# Substitutions in a minibinder against a Streptosporangium saharense signal protein

This site asks a binder to cover aromatic and aliphatic side chains while accommodating nearby charges of both signs and exposed backbone groups, which are costly to bury without partners. The target is a signal protein from Streptosporangium saharense, possibly a single domain of it, and the binder has 64 residues. All structures and binding outcomes here are computed, not measured.

Target sequence: MSPRSALSLLLALGLVTGCGTGASEPVQGRWWNWAYSGDERTSPVRDTSGRFCARDQPRDVWFLAGTFGGTARRTCAVPQERPIVFPLVNLVAPVVQCRAFMTAAKGGAVLDGQPVTSEHLEDDVVVNRRRSHACGLWVRLHPLSPGTHTLTLQGSSGDFHTNVTYTLVVTPASRA

Starting binder: MISIFEIASNYPNFKNRKFAAQYYILKNDVDDDKVREFLEKLKELPDDTDPSEVYDMARDFFSR

The two are predicted to dock like this:
């Protein structure tokens, strides 16, 4: 059993050099940095209609946003190939504060009338160039079929609450 | 050194106001020395103050 070490080493070195810490970065930190990107006038968290939902999306997933309190109704065009990732409720805070936040955290999402599973995540992150900790209830959806989907998401912890109704318009993948 | 996240997280209950203030503070590279002063101002607001108003107050406070 002999490895193809010469060719594999060159590819591994290339991949290691090109795959900085960003490729292994926790999705929670990626989401916060996405939510903070750009001008506040186009913030996906403050967006009242969903018109800015496509701003600065990464290539491998499609992020959706809650609010920093209250209710929103949004329409967002989403490419067919992208998994969709969003929090129901989330926080950037030290570990102890995240633990308290998550003890009180509740949430749910419904896609086309069907409840979806959420996951409790905790990660050390770098947000806006600062080290911190992130926590939340998170949903990952497989890529959606073309057409219109309704997604409701809600989350709370203590007095904090967020509720968003998304109309997701999924366009077919472009044929090369 | 106490981080800006620890300061904002340990302040007394701000209800929804805390999260709007944290959103601005984390998004912008604000002056850490001014954060405690701003959070004290938040204590004086009615509990039902609109989170968008809190965000705008943070922008005005930290941009001067």
């Amino acid at each position: 059993m002999s490895p193809r070490s010469a060719l594999s080493l060159l590819l591994a070195l290339g991949l290691v050099t090109g795959c900085g810490t960003g490729a292994s970065e926790p999705v929670q930190g990626r989401w916060w940095n996405w939510a903070y990107s750009g001008d506040e006038r186009t913030s996906p968290v403050r967006d009242t209609s969903g018109r800015f939902c496509a701003r600065d999306q990464p290539r491998d997933v499609w992020f959706l946003a809650g609010t920093f309190g209250g209710t929103a109704r949004r329409t967002c065009a989403v490419p067919q190939e992208r998994p969709i990732v969003f929090p129901l409720v989330n926080l950037v805070a030290p570990v102890v504060q995240c633990r308290a936040f998550m003890t009180a955290a509740k949430g749910g999402a419904v896609l086309d009338g069907q409840p979806v599973t959420s996951e409790h995540l905790e990660d050390d992150v770098v947000v806006n160039r600062r080290r911190s900790h992130a926590c939340g209830l998170w949903v990952r959806l497989h890529p959606l079929s073309p057409g219109t989907h309704t997604l409701t998401l809600q989350g709370s912890s203590g007095d904090f609450h967020t509720n968003v109704t998304y109309t997701l318009v999924v366009t077919p993948a472009s044929r090369a | 050194m106490i981080s800006i996240f620890e300061i904002a997280s340990n302040y007394p209950n701000f209800k929804n106001r805390k999260f709007a203030a944290q959103y601005y503070i984390l998004k912008n590279d604000v002056d850490d020395d001014k954060v405690r002063e701003f959070l004290e101002k938040l204590k004086e607001l009615p509990d039902d103050t609109d989170p968008s108003e809190v965000y705008d107050m943070a922008r005005d406070f930290f941009s001067r």

In the starting model, binder helix 2 lies against target Tyr36, Phe68 and Phe160, while helix 4 meets target Glu40 and Arg46. Each variant is built on and compared with the template, the best design up to that point. All substitutions are in the binder.

1. Phe19Lys/Tyr23Leu/Pro51Tyr appears detrimental to predicted binding. In the template, Phe19 rests on target Leu91, Phe101 and Phe160, Tyr23 hydrogen-bonds to target Ser43 and the Ala35 backbone, and Pro51 meets target Phe68 and Gly69. The variant cannot be placed reliably. A charge in the greasy patch and the missing tyrosine hydroxyl are both plausible costs.

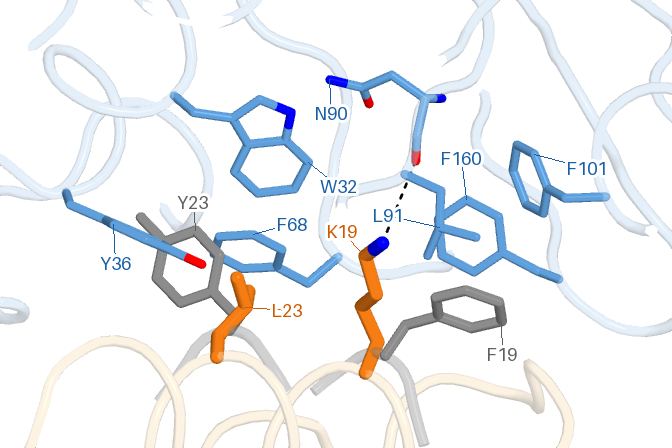
Tyr23Leu and Phe19Lys near target Tyr36, Phe68 and Phe160, with old side chains gray, new ones orange and target residues blue. The close-ups each come from a single predicted structure, whose polar contacts are dashed; the text follows the consensus of the predictions, so the two can differ.

2. Phe19Leu/Tyr55Phe is computed to be unfavorable against the target. Leucine offers the hydrophobic patch less surface, and phenylalanine lacks the hydroxyl with which Tyr55, in helix 4, bonds to target Glu40. The binding geometry becomes uncertain, and either change could be responsible.

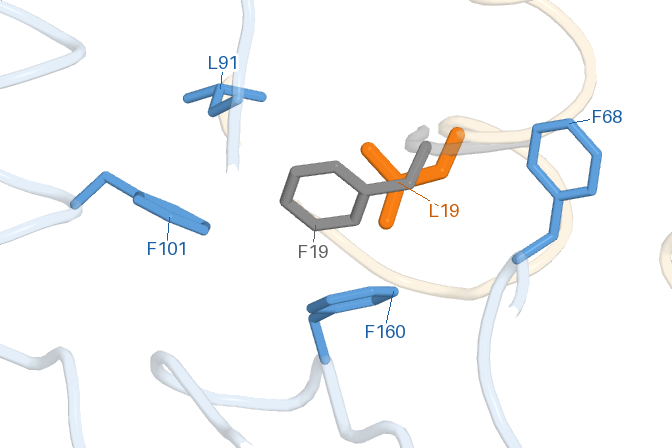
Phe19Leu beside target Leu91, Phe101 and Phe160.

3. Computed against the template, Lys27Arg/Arg59Gln is negative for binding. Lys27, in helix 2, hydrogen-bonds to the target backbone at Tyr36 and Gly38, and Arg59, in helix 4, forms a salt bridge with target Glu40. No dependable complex emerges. Arginine may fit the backbone site poorly, and neutral glutamine cannot supply the ion pair.

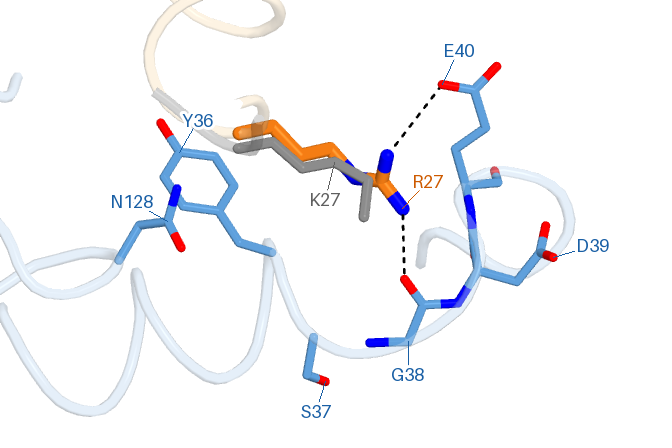
Lys27Arg near target Tyr36, Gly38 and Glu40.

4. For Phe14Asn/Leu26Gln, we expect stronger binding than the template's. Loop position 14 makes no persistent contact with either side chain. In helix 2, Gln26 retains leucine's packing on target Tyr36 and Val92 and adds hydrogen bonds to Tyr36 and the Val92 backbone. Satisfying these polar groups is a plausible source of the gain, though the substitutions are not separated. This variant becomes the template.

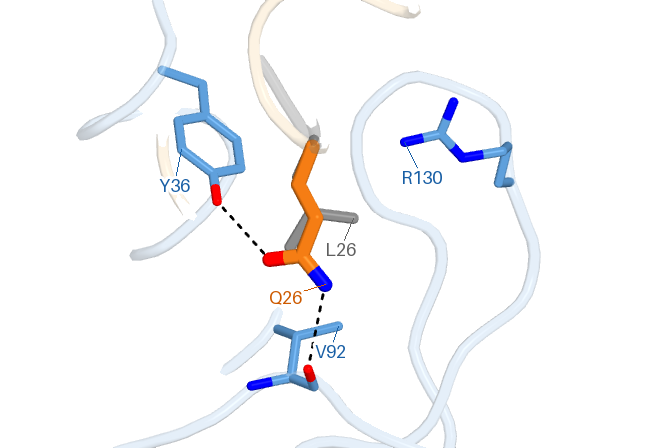
Leu26Gln with target Tyr36, Val92 and Arg130.

5. The binder is changed by Phe5Asp/Ser9Ala/Phe19Met, and the predicted result is enhanced binding. In helix 1, Asp5 only grazes target Gln97, where phenylalanine covered it and Val92, and position 9 has no lasting contact before or after. Met19 keeps target Leu91 and Phe160 but releases Phe101.

Binder Lys15 loses its packing on target Asp159, while Asn14 now reaches target Phe101, hydrogen-bonds to Ser157 and pairs backbones with Phe160. Flexible methionine may let this loop settle closer. All three substitutions are carried forward.

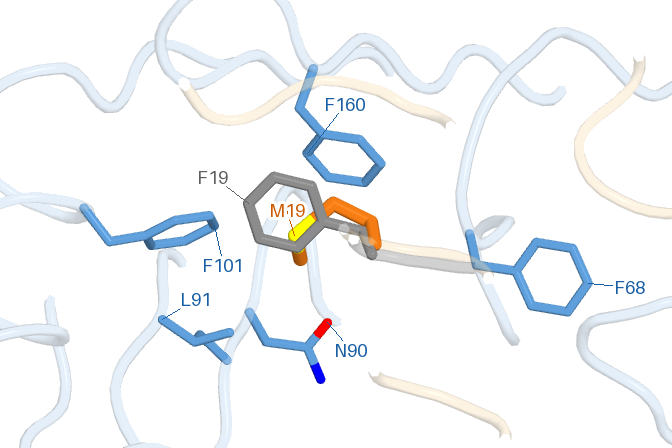
Phe19Met among target Leu91, Phe101 and Phe160.

6. Should the binder carry Tyr23Phe/Tyr55Arg, its predicted affinity falls sharply. Position 23 gives up the hydroxyl that bonds to the target Ala35 backbone. Position 55 trades a ring lying against target Glu40, Arg46 and Phe68 for a cation that Arg46 could repel. The resulting arrangement is too uncertain to interpret.

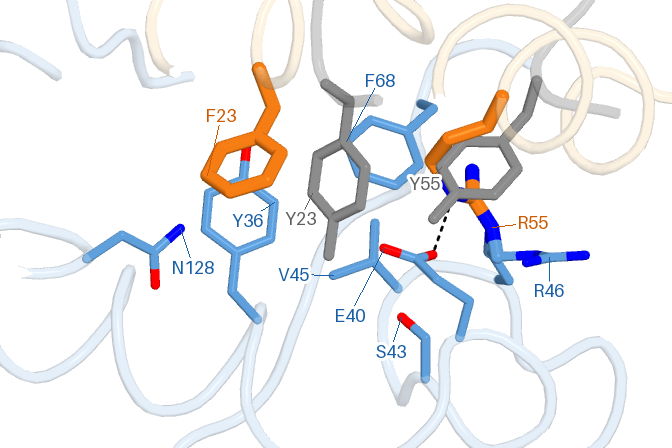
Tyr23Phe and Tyr55Arg near target Tyr36, Glu40, Arg46 and Phe68.

7. Tyr23Leu/Pro51Arg/Ser52His appears strongly detrimental to binding in the prediction, which finds no secure placement. Leucine is unlikely to match the reach of Tyr23 across target Trp32, Tyr36, Val45 and Phe68. The other substitutions add bulk where Pro51 sits against target Phe68 and Ser52 skims target Arg46.

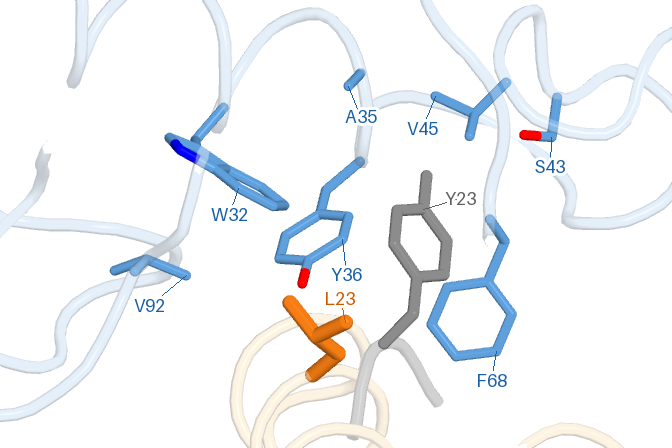
Tyr23Leu amid target Trp32, Tyr36, Val45 and Phe68.

8. Asn16Ser/Tyr23Phe is modelled as unfavorable against the target. Phe23 preserves the ring's packing but loses the bond to target Ala35. Asn16, in helix 2, lies against target Gly69 and Phe160 and bonds to the His161 backbone, whereas the shorter serine only brushes them. Binder Asn14 also loses its contacts. New packing by binder Asp5 and Lys15 apparently does not compensate.

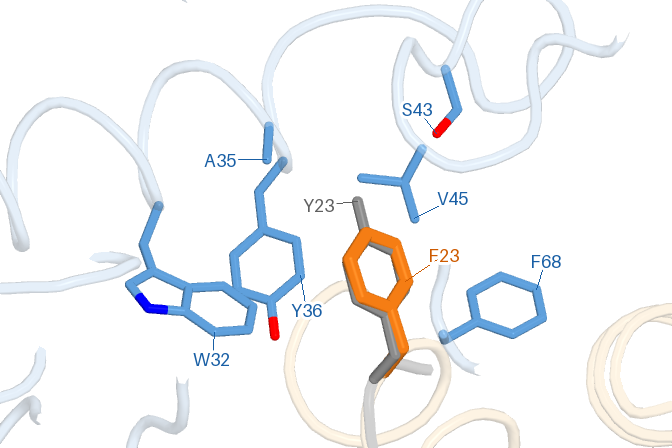
Tyr23Phe with target Ala35, Tyr36, Ser43 and Phe68.

9. Relative to the template, Tyr55Val/Arg59Tyr is computed to be strongly negative for binding. The substitutions remove a hydrogen bond and a salt bridge to target Glu40, and small, branched valine is a poor replacement for the ring on target Phe68. With no trustworthy complex to inspect, the role of these losses remains an inference.

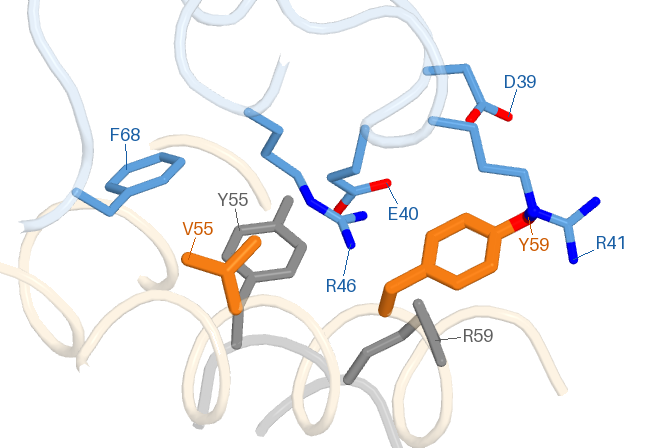
Tyr55Val and Arg59Tyr near target Glu40, Arg46 and Phe68.

10. For Ile25Val/Gln26Glu/Pro51Val, we expect much weaker binding than the template's. Ile25 has only marginal contact with target Arg130, and Pro51 sits on target Phe68 and Gly69. Glutamate resembles Gln26 in shape but cannot donate a hydrogen bond to the target Val92 carbonyl, which may contribute. The variant's position on the target is unresolved.

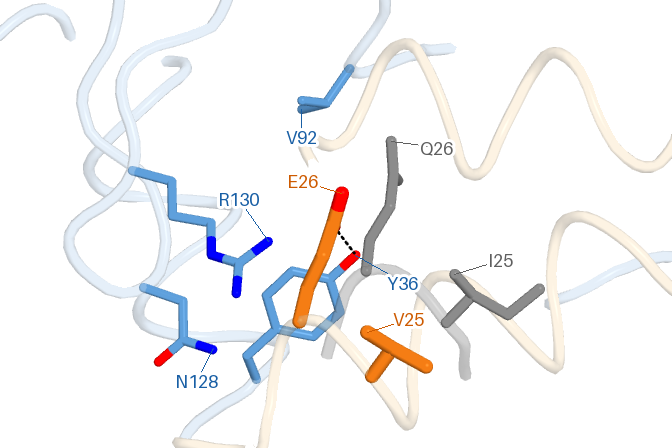
Gln26Glu and Ile25Val near target Tyr36, Val92 and Arg130.

11. With Tyr23Leu/Gln26Val, the predicted consequence is severe impairment of binding. Leu23 keeps target Tyr36 and Phe68 but loses Trp32, Val45 and the bond to Ala35. Val26 gains contact with target Arg130 but forfeits glutamine's side-chain hydrogen bonds, and binder Asn14 loses its bonds too. Smaller nonpolar residues seem a poor match for this partly polar surface.

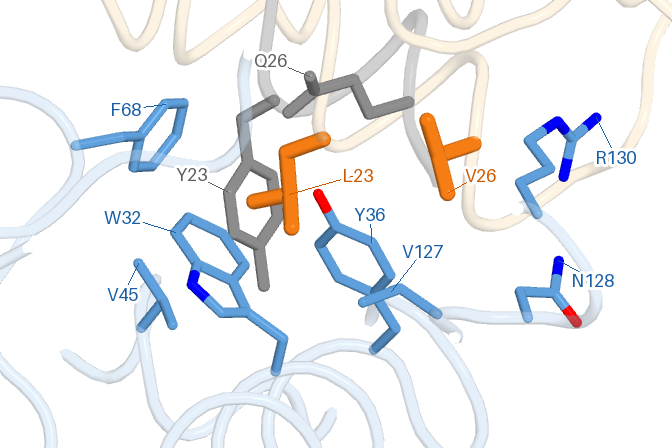
Tyr23Leu and Gln26Val with target Trp32, Tyr36, Phe68 and Arg130.

12. Should the binder carry Ile2Ala/Asn14Phe, its predicted affinity rises. Ala2, near the N-terminus, lightly touches target Arg130, where isoleucine had no regular partner. Phe14 gives up the bond to target Ser157 but covers Ala100 as well as Phe101 and pairs backbones with both Asp159 and Phe160. Binder Ala8 gains packing on target Pro94.

Phenylalanine made no stable contact at position 14 in the starting design, so its value probably depends on the intervening changes. This variant becomes the template.

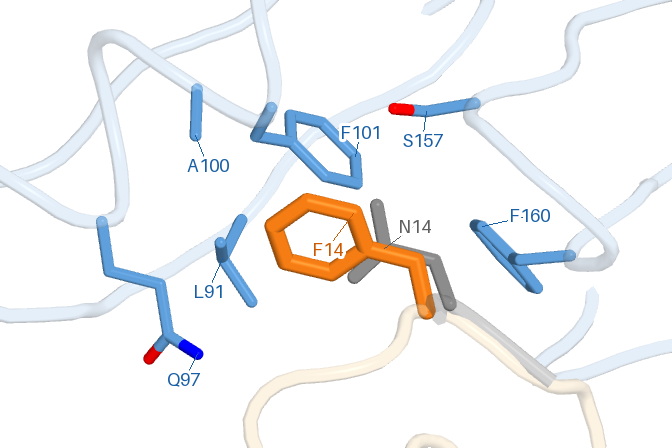
Asn14Phe beside target Ala100, Phe101, Ser157 and Phe160.

13. Lys15Gln/Asn16Gly/Arg17Lys appears highly detrimental to modelled binding. Loop position 15 remains peripheral and position 17 stays clear of the target. Gly16 loses asparagine's packing on target Gly69 and Phe160 and its hydrogen bonds to the His161 backbone and side chain. Glycine may also destabilize helix 2.

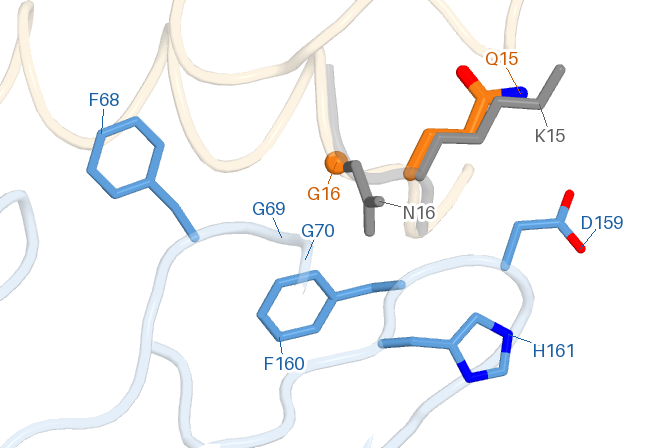
Asn16Gly and Lys15Gln near target Gly69, Asp159, Phe160 and His161.

14. Asp5Asn/Phe14Met/Pro51Val is predicted to be very unfavorable against the target. Asn5 gains packing on target Pro94, but Met14 keeps none of phenylalanine's contacts, and Val51 retains target Phe68 without Gly69. Binder Ile4, Ala8 and Met19 also lose packing, while Lys15 gains some. The pattern suggests that the loop and helix 1 loosen together.

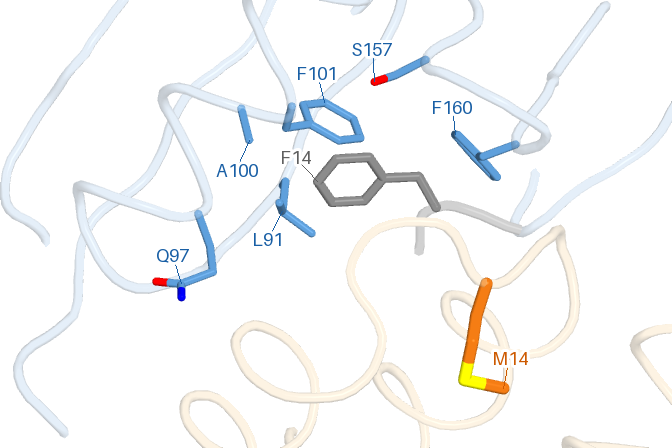
Phe14Met near target Ala100, Phe101 and Phe160.

15. Computed against the template, Lys15Gln/Asn16Gly is strongly negative for binding. The bonds to target His161 again disappear, and binder Phe14 loses target Ala100 and its backbone bond to Asp159. Arg17Lys is therefore not needed for the decline in variant 13. Position 15 hardly engages the target either way, making Asn16Gly the likelier cause.

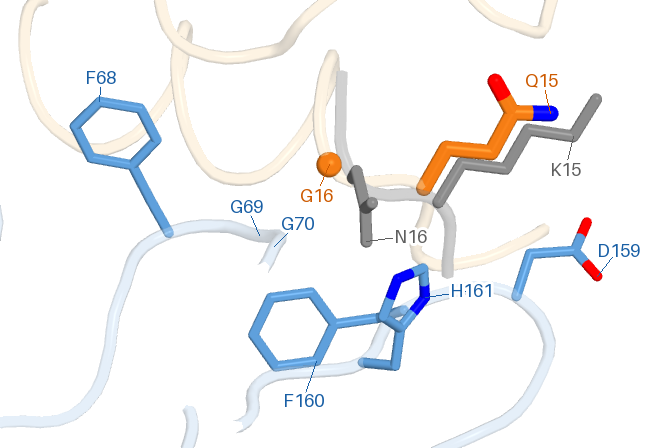
Asn16Gly and Lys15Gln with target Phe68, Asp159, Phe160 and His161.

16. For Lys15Gln/Tyr23Gly, we expect binding far weaker than the template's. Lys15 has little contact to lose, but glycine removes the whole Tyr23 side chain, including its ring packing and its bonds to target Ala35 and Ser43. A cavity and a less stable helix could explain why no well-defined complex is obtained.

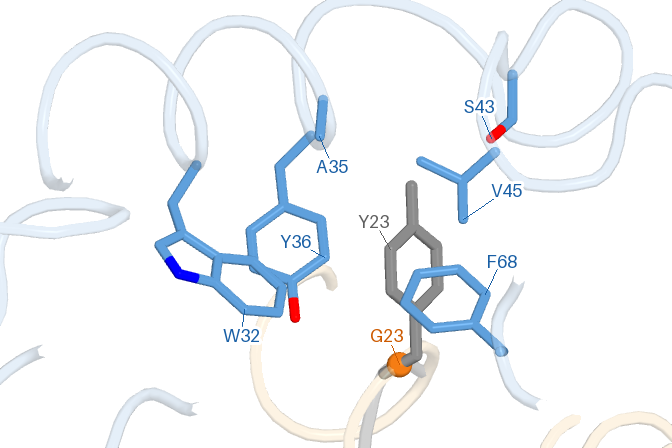
Tyr23Gly amid target Trp32, Ala35, Tyr36 and Ser43.

17. The binder is changed by Asn16Gly/Lys27Ala, and a large impairment of binding is predicted. Gly16 once more lacks the bonds to target His161. Ala27 still touches target Tyr36 but loses lysine's packing on Glu40 and the hydrogen bonds to Tyr36, Gly38 and Asn128. Polar attachments are thus removed from two parts of helix 2.

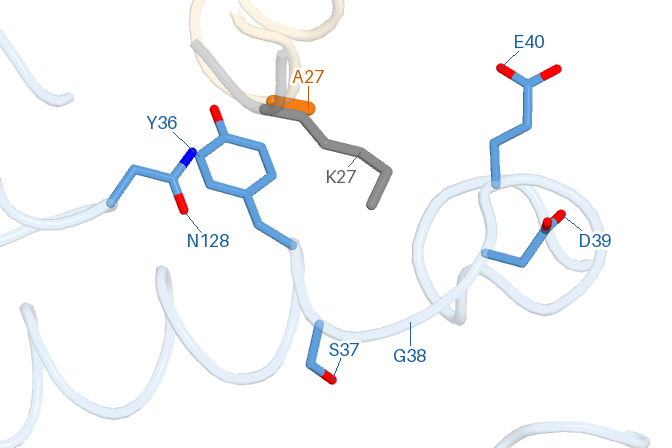
Lys27Ala near target Tyr36, Gly38, Glu40 and Asn128.

The best design is variant 12, which has a confidently modelled interface and is predicted to bind far better than the starting design. It carries Ile2Ala/Phe5Asp/Ser9Ala/Phe19Met/Leu26Gln, with position 14 restored to phenylalanine.

Final binder: MASIDEIAANYPNFKNRKMAAQYYIQKNDVDDDKVREFLEKLKELPDDTDPSEVYDMARDFFSR

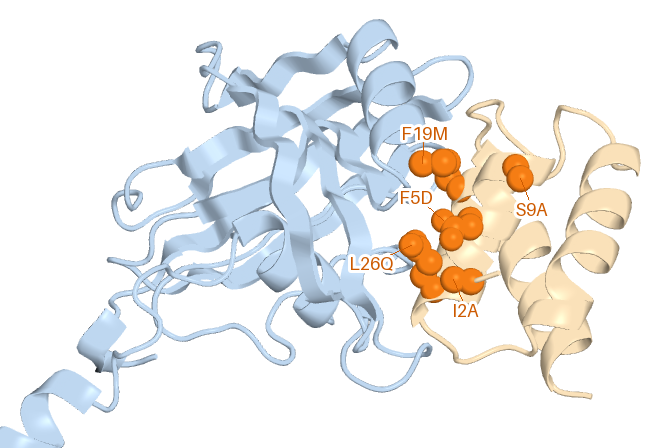
The final complex, with the target pale blue, the binder pale orange and side chains that differ from the start shown as orange spheres.

Since every variant combines substitutions, preferences at individual positions are inferences. At the center of the interface, the predictions favor tyrosine at binder position 23, whose ring meets target Trp32, Tyr36, Val45 and Phe68 while its hydroxyl reaches Ala35 and Ser43. They also favor side chains that satisfy the target backbone: Asn16 at His161, Gln26 at Val92 in the models where that bond forms, and Lys27 at Tyr36 and Gly38.

The hydrophobic patch around target Phe101 and Phe160 is best served by an aromatic Phe14 together with a flexible Met19. In helix 4, compact Pro51 suits target Phe68 and Gly69, while Tyr55 and Arg59 supply a hydrogen bond and a positive charge to target Glu40. Binder Asp56 pairs with target Arg46, and Ile4 and Ala8 cover target Pro94, although these three positions are never varied.

The predictions argue against shortening binder positions 16, 23 or 27, removing either interface tyrosine's hydroxyl, placing charge at 19 or 26, replacing Pro51 with larger residues, and leaving target Glu40 without its partners.